Substitutions in a minibinder against an HK97 gp10 family phage protein

The site on this HK97 gp10 family phage protein posed a mixed chemical problem: valine, alanine and methionine side chains that needed covering lay beside charged groups that needed water or a polar partner. An 83-residue minibinder met it with two helices and their connecting loop. All structures and outcomes here were computed, and none was tested experimentally.

Target sequence: MDTEGEFAPATAAAARERYAALGSTAQVVVREVAKAMAMDADEYDRRVTNGVIETARDALFASLLEVRVGSRTEYESWLAEEGYDETAVEEVGSEHVGNVVWHAAPTGAVVAATFQDERRAAVGTLRRQAFGRVYRDLVAGSGDDDEADADGGDDADSGPDER

Starting binder: MELEEILEILEELADFVIDTKPKDPESQYSLVVFLMEFFKKILKKLPDKLSKKEKERIKSYYNRISSEFSDEYPSYFKEILNN

A model of the two together, with the target as the first chain:
């Protein structure tokens, strides 16, 4: 049984804190991609929306998640040792497939998927699934409500010269 | 930033929008357009700087995003795929 990634938050608050901390990194990453492709200021303003930056933040968060990889026997033994029952598990794929990737969320849920040979792709897909099924709702309250209150705060001060 | 790093970031965003569709339709559309226009731009402006494998990867993502989202955004995909 192998473990990949470094982030296994014990609480929803820990997840929200890490997600909040990724905001500036997400902006930098998207800006660097746009600059590397010589995107001019007009094209940047049209293409690099808040939705693009927020999705980059989601992807950075998901990429940090700790994922366990093992055989079905190792996975089932791990569930039993940790005290998870079937109601806590969301598993995708065929029980006939011998390899499993999984993530234990702070909600008490386990998100799992089976894979045949493509471990790297399976880990990435599981992290994205864990984000969509568990973390999206956990982290949304940390940012979206505050952003709505600050609707008039992003006037011309940000300036096009940031590029 | 090297071209491979740029492609890895774009591919991660593409994987994300395909696998974990944003709930907000405006955010989803923005990202789809961003990715499609960027992949198109790379293929048009940098063909000599791309390996055969890199071109196939980009085309694969271009087709996957189109397959996943063309029914939701038919006007956009009609225009960009006919260009």
């Amino acid at each position: 049984m192998d473990t990949e990634g470094e982030f296994a938050p014990a609480t929803a608050a820990a997840a929200r804190e890490r997600y909040a901390a990724l905001g500036s990194t997400a902006q930098v990453v998207v800006r660097e991609v746009a600059k590397a492709m010589a995107m001019d200021a007009d094209e940047y303003d049209r293409r690099v929306t808040n939705g693009v930056i927020e999705t980059a933040r989601d992807a950075l968060f998901a990429s940090l998640l700790e994922v366990r990889v093992g055989s079905r026997t190792e996975y089932e033994s791990w569930l039993a040792e940790e005290g998870y029952d079937e109601t806590a598990v969301e598993e995708v794929g065929s029980e006939h497939v011998g390899n499993v990737v999984w993530h234990a969320a702070p909600t008490g849920a386990v998100v799992a998927a089976t894979f045949q040979d493509e471990r790297r792709a399976a880990v990435g897909t599981l992290r994205r699934q864990a984000f969509g099924r568990v973390y999206r709702d956990l982290v949304a309250g940390s940012g979206d409500d505050d952003e709505a209150d600050a609707d008039g705060g992003d006037d011309a001060d940000s300036g096009p010269d940031e590029r | 930033m090297e071209l491979e790093e740029i492609l890895e970031i774009l591919e991660e965003l593409a994987d994300f929008v395909i696998d974990t569709k944003p709930k907000d339709p405006e955010s989803q559309y923005s990202l789809v357009v961003f990715l499609m226009e960027f992949f198109k731009k790379i293929l048009k402006k940098l063909p000599d700087k791309l390996s055969k494998k890199e071109k196939e990867r980009i085309k694969s993502y271009y087709n996957r995003i189109s397959s996943e989202f063309s029914d939701e955004y038919p006007s956009y995909f009609k225009e960009i795929l006919n260009n």

Each mutant was compared with the parent sequence, meaning the best design up to that point. Substituted residues always belong to the binder.

1. Phe38 to Met strengthened the modelled interaction. In the second helix, the ring had touched target Val33, Ala34, Met37 and Met39. Methionine kept only the target methionines, while binder Phe34 also reached Met39. A flexible chain may have suited this patch better than a rigid ring. The mutant became the parent sequence.

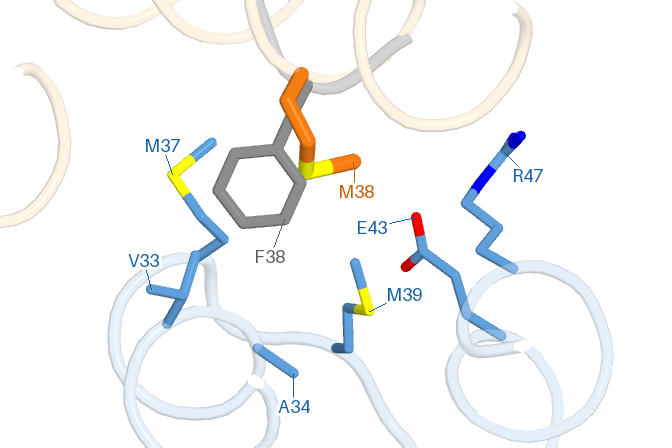
Phe38 to Met near target Met37 and Met39, with the old side chain gray, the new one orange and target residues blue. In every panel, a dashed line is a polar contact in that particular model; some don't hold up in repeat predictions, and the text doesn't count them.

2. Thr20 to Ile, Met38 to Val and Lys41 to Glu together left predicted binding about the same. Ile20 made threonine's contacts, and the shorter Val38 lost target Met39. Position 41 traded its hold on target Met37 for a salt bridge with target Arg47. Gains and losses may have cancelled, and the parent sequence stayed.

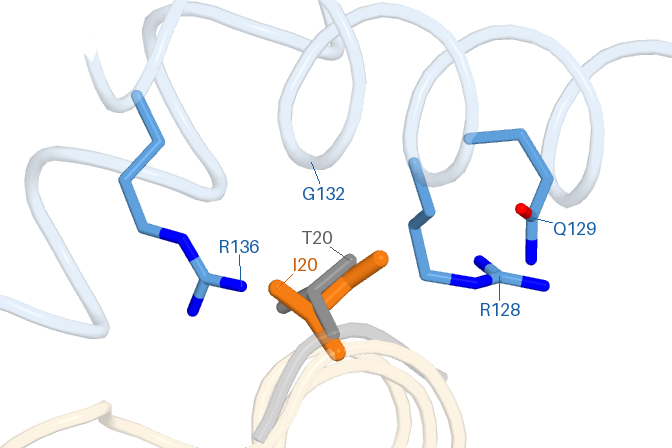
Thr20 to Ile beside target Arg128, Gly132 and Arg136.

3. Phe16 to His made little difference in the model and was not kept. The smaller ring still lay against target Thr55, Asp58, Ala59, Arg128 and Phe131, losing only Ala62. This partly polar pocket on the target apparently accepted a more polar occupant.

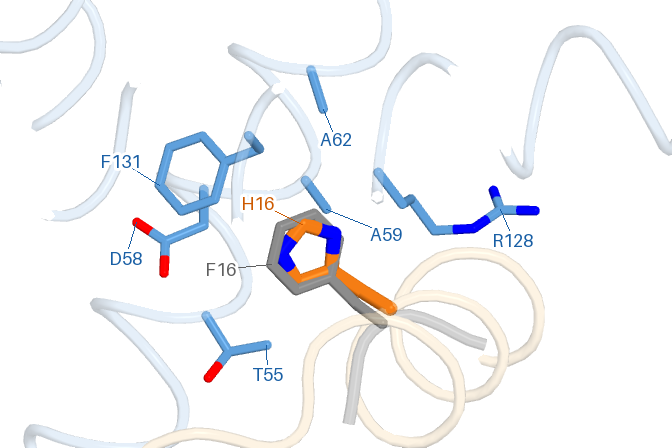
Phe16 to His among target Thr55, Asp58, Ala59, Ala62, Arg128 and Phe131.

4. With Leu31 to Tyr and Glu37 to Lys, the binder was far less likely to bind, by the model. Tyr31 still touched target Val52 and Thr55, but Lys37 put a positive charge near target Arg47, where there had been a salt bridge. Repulsion, tyrosine's bulk or both could have been responsible. Both substitutions were dropped.

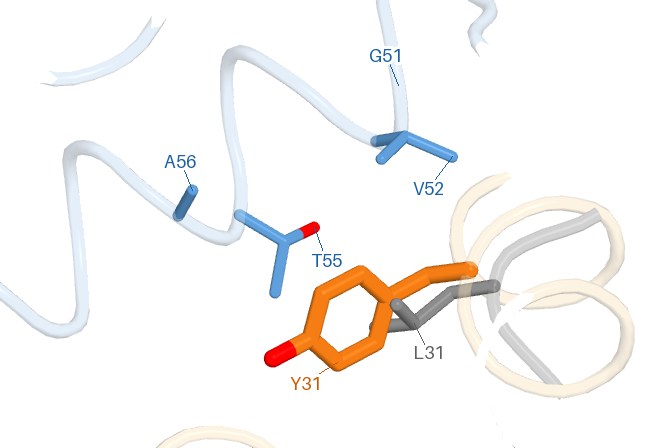
Leu31 to Tyr near target Val52 and Thr55.

5. Lys21 to Trp made the modelled interaction much weaker and was discarded. This loop residue hydrogen-bonded to target Arg136 through its backbone both before and after, so the contacts did not explain the loss.

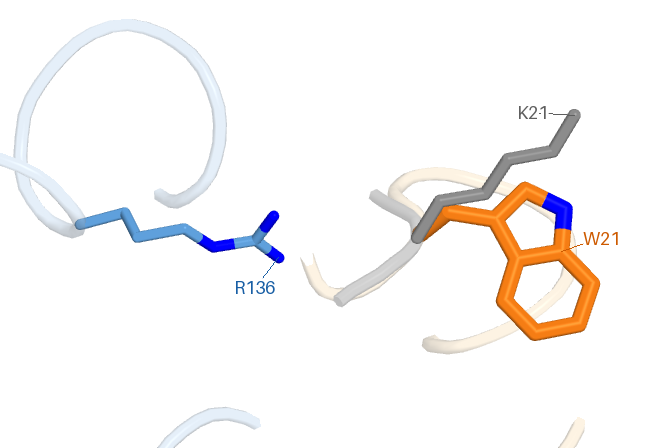
Lys21 to Trp beside target Arg136.

6. Lys21 to Ala, Phe34 to Leu and Glu37 to Arg were together expected to hurt binding greatly. Ala21 lost the backbone hydrogen bond to target Arg136. Leu34 only grazed target Met39, Arg47 and Val52, which the ring had covered, and Arg37 set like charges together at Arg47. Any of these could have contributed, and none was kept.

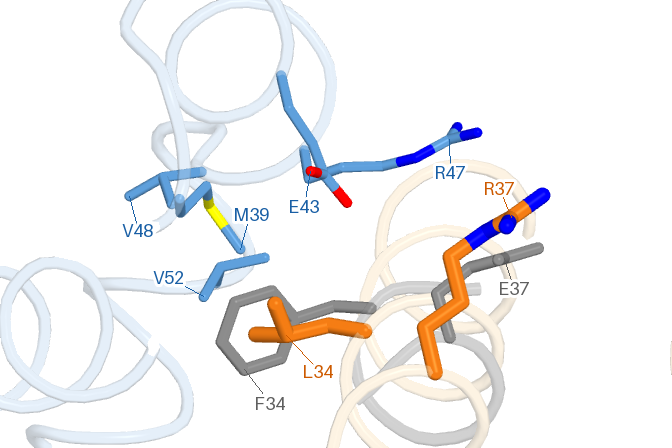
Phe34 to Leu and Glu37 to Arg near target Met39, Arg47 and Val52.

7. Leu10 to Trp with Ser27 to Gln weakened the modelled interaction sharply. Both original residues had scarcely reached the target, whereas Trp10 pressed on target Val33 and Met37 and Gln27 on target Gly51. However, binder Ser30 lost packing with target Thr49, and binder Lys41 lost its hydrogen bond to the Met37 backbone. The added bulk may have displaced the second helix. The parent sequence stood.

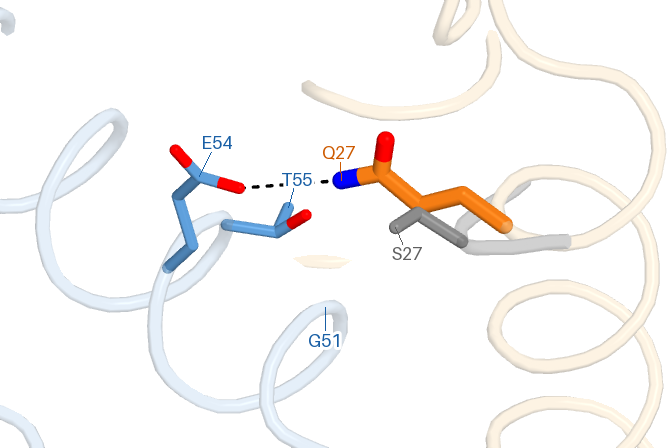
Ser27 to Gln near target Gly51, Glu54 and Thr55.

8. Glu37 to Ala was expected neither to help nor to hurt, and was not adopted. Alanine still touched target Arg47 but could form no salt bridge. The bridge therefore seemed dispensable, suggesting that any harm from position 37 in mutants 4 and 6 came from adding a positive side chain.

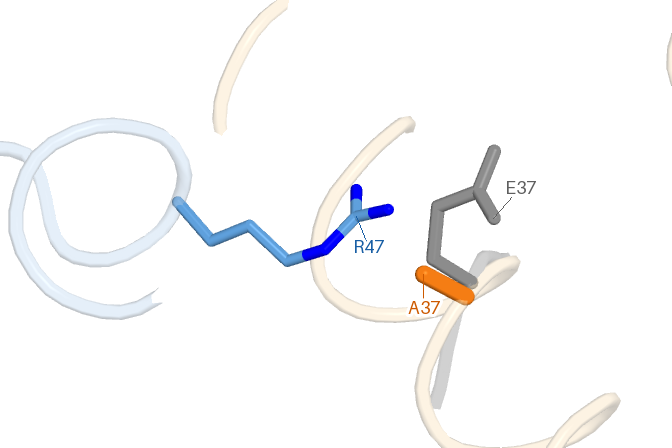
Glu37 to Ala beside target Arg47.

9. Thr20 to Asn with Leu46 to Phe made the design more likely to bind, by the model. Threonine had rested against target Arg128 and Gly132, and asparagine's amide hydrogen-bonded to the backbone of both. Position 46 had no consistent target contact in either form. The new hydrogen bonds were the plausible cause, though neither substitution was tried alone. Both entered the parent sequence.

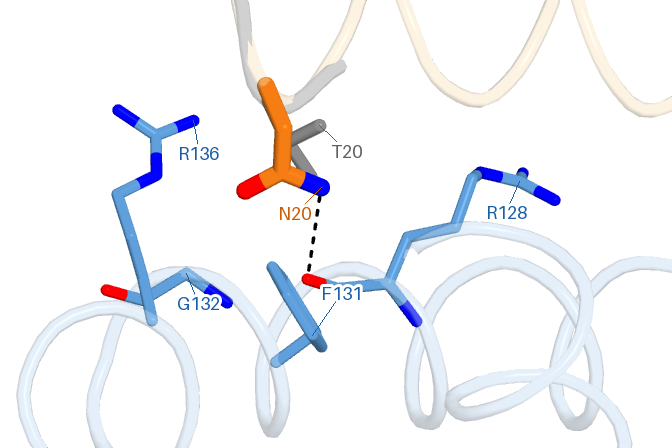
Thr20 to Asn beside target Arg128, Gly132 and Arg136.

10. After Phe16 to Val and Asp19 to Gln, predicted binding was essentially unchanged. Valine gave up target Asp58 and Phe131, and binder Asn20 lost its bond to target Gly132. Gln19 replaced the salt bridge to target Arg128 with hydrogen bonds to that residue and the target Thr125 backbone, perhaps compensating. Neither was carried forward.

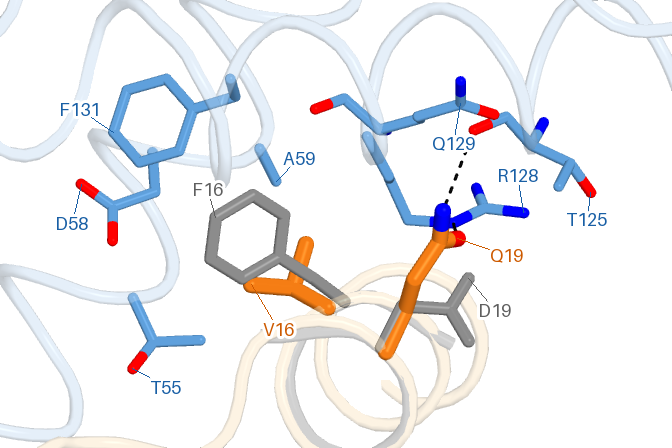
Phe16 to Val and Asp19 to Gln near target Thr55, Ala59, Thr125 and Arg128.

11. Lys21 to Glu gave a weaker modelled interaction and was rejected. Its own backbone hydrogen bond to target Arg136 survived, but that of neighbouring binder Asn20 disappeared. Since tryptophan had also hurt, lysine may have supported the loop's shape, although the contacts did not establish this.

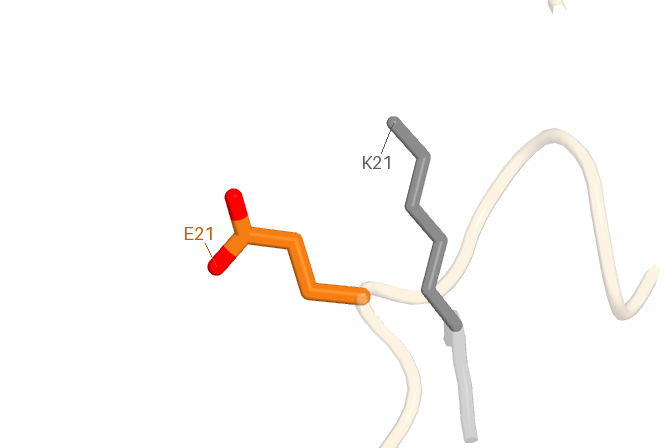
Lys21 to Glu, with no target residue near enough to be drawn.

12. Ile6 to Leu, Leu10 to Phe and Ile42 to Val had no clear net effect on predicted binding. Leu6 added target Val33, Phe10 reached target Val33 and Met37, and Val42 stayed on Met37. This patch thus had room for an aromatic ring at position 10, but the extra packing brought no evident benefit. The parent sequence was retained.

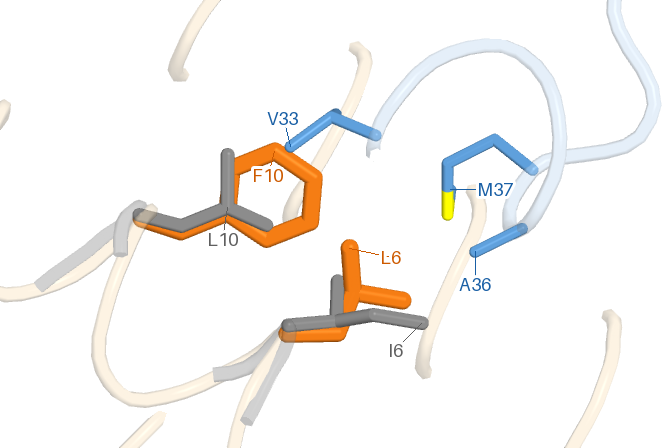
Ile6 to Leu and Leu10 to Phe against target Val33, Ala36 and Met37.

13. Glu8 to Asp, Ile9 to Val and Phe16 to Met left the modelled interaction about level and were set aside. Position 8 made no lasting target contact, Val9 still covered target Val29 and Val33, and Met16 matched the ring's contacts. Binder Asp15 gained a salt bridge to target Arg128, while binder Asn20 lost its bond to target Gly132. Position 16 again appeared tolerant.

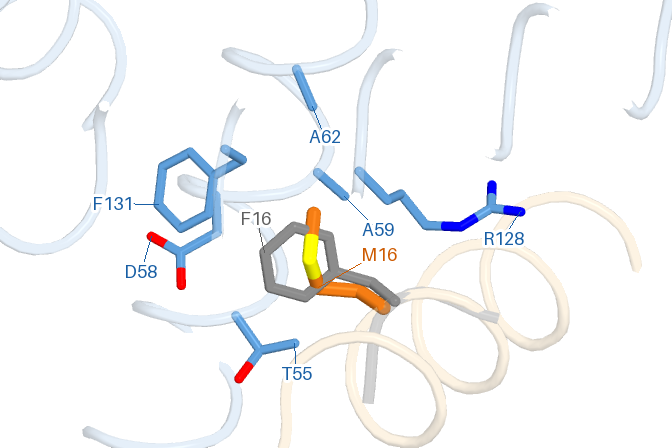
Phe16 to Met among target Thr55, Asp58, Ala59, Arg128 and Phe131.

14. Ile6 to Leu with Phe34 to Pro left the binder much less likely to bind, by the model. Leu6 behaved as in mutant 12, which cast suspicion on proline. Pro34 lost target Val52, and the hydrogen bonds from binder Ser30 to target Thr49 and binder Lys21 to target Arg136 vanished. Lacking a backbone NH, proline probably distorted the second helix. The pair was discarded.

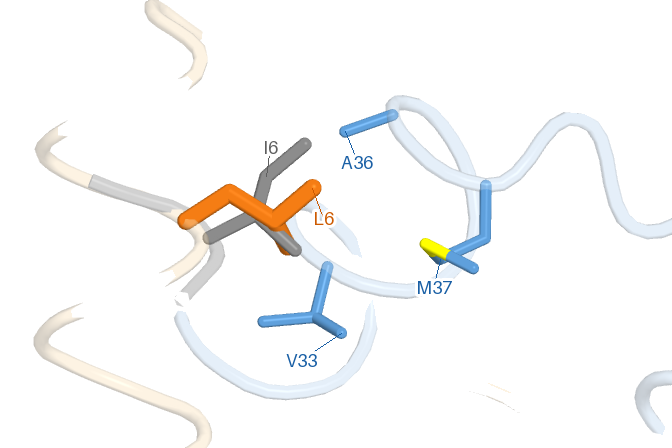
Ile6 to Leu near target Val33, Ala36 and Met37.

15. Lys23 to Arg, Leu31 to Ile and Ile42 to Leu were together expected to help. Arg23 remained near the like-charged target Arg136 but added a salt bridge to target Asp137. Ile31 and Leu42 kept their predecessors' contacts, binder Phe46 now reached target Met37, and Asn20 lost its backbone bond to Arg136. The salt bridge and adjusted packing may both have mattered, and all the substitutions were kept.

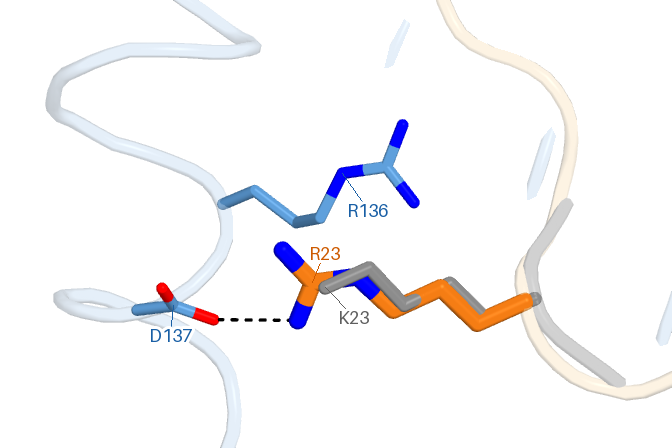
Lys23 to Arg beside target Arg136 and Asp137.

Mutant 15 was the best design overall, with a confidently predicted interface and a far stronger modelled interaction than the starting binder. It carried Asn20, Arg23, Ile31, Met38, Leu42 and Phe46.

Final binder: MELEEILEILEELADFVIDNKPRDPESQYSIVVFLMEMFKKLLKKFPDKLSKKEKERIKSYYNRISSEFSDEYPSYFKEILNN

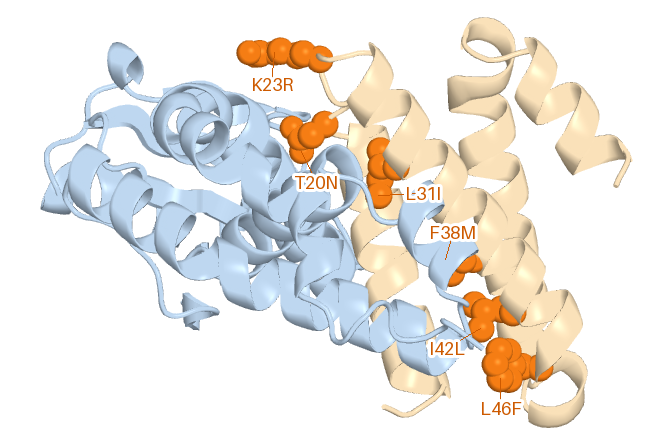
The final complex, with the target pale blue, the binder pale orange and side chains that differ from the start as orange spheres.

The predictions favored nonpolar side chains at binder positions 6, 9, 38 and 42, over the target surface from Val29 to Met39, with methionine preferred to phenylalanine at 38. Around target Val52 and Thr55, they favored aliphatic residues at binder positions 13 and 31 and phenylalanine at 34. Binder position 16 sat in a broad pocket but did not require phenylalanine.

At the polar end, the favored binder had Asp19 or another hydrogen-bonding partner for target Arg128, Asn20 for the target backbone, Lys21 left intact and Arg23 reaching target Asp137. The clearest thing to avoid was replacing binder Lys21. On evidence from combined substitutions only, the predictions also argued against a positive charge at 37 facing target Arg47, leucine or proline at 34, tyrosine at 31, and tryptophan at 10 paired with glutamine at 27.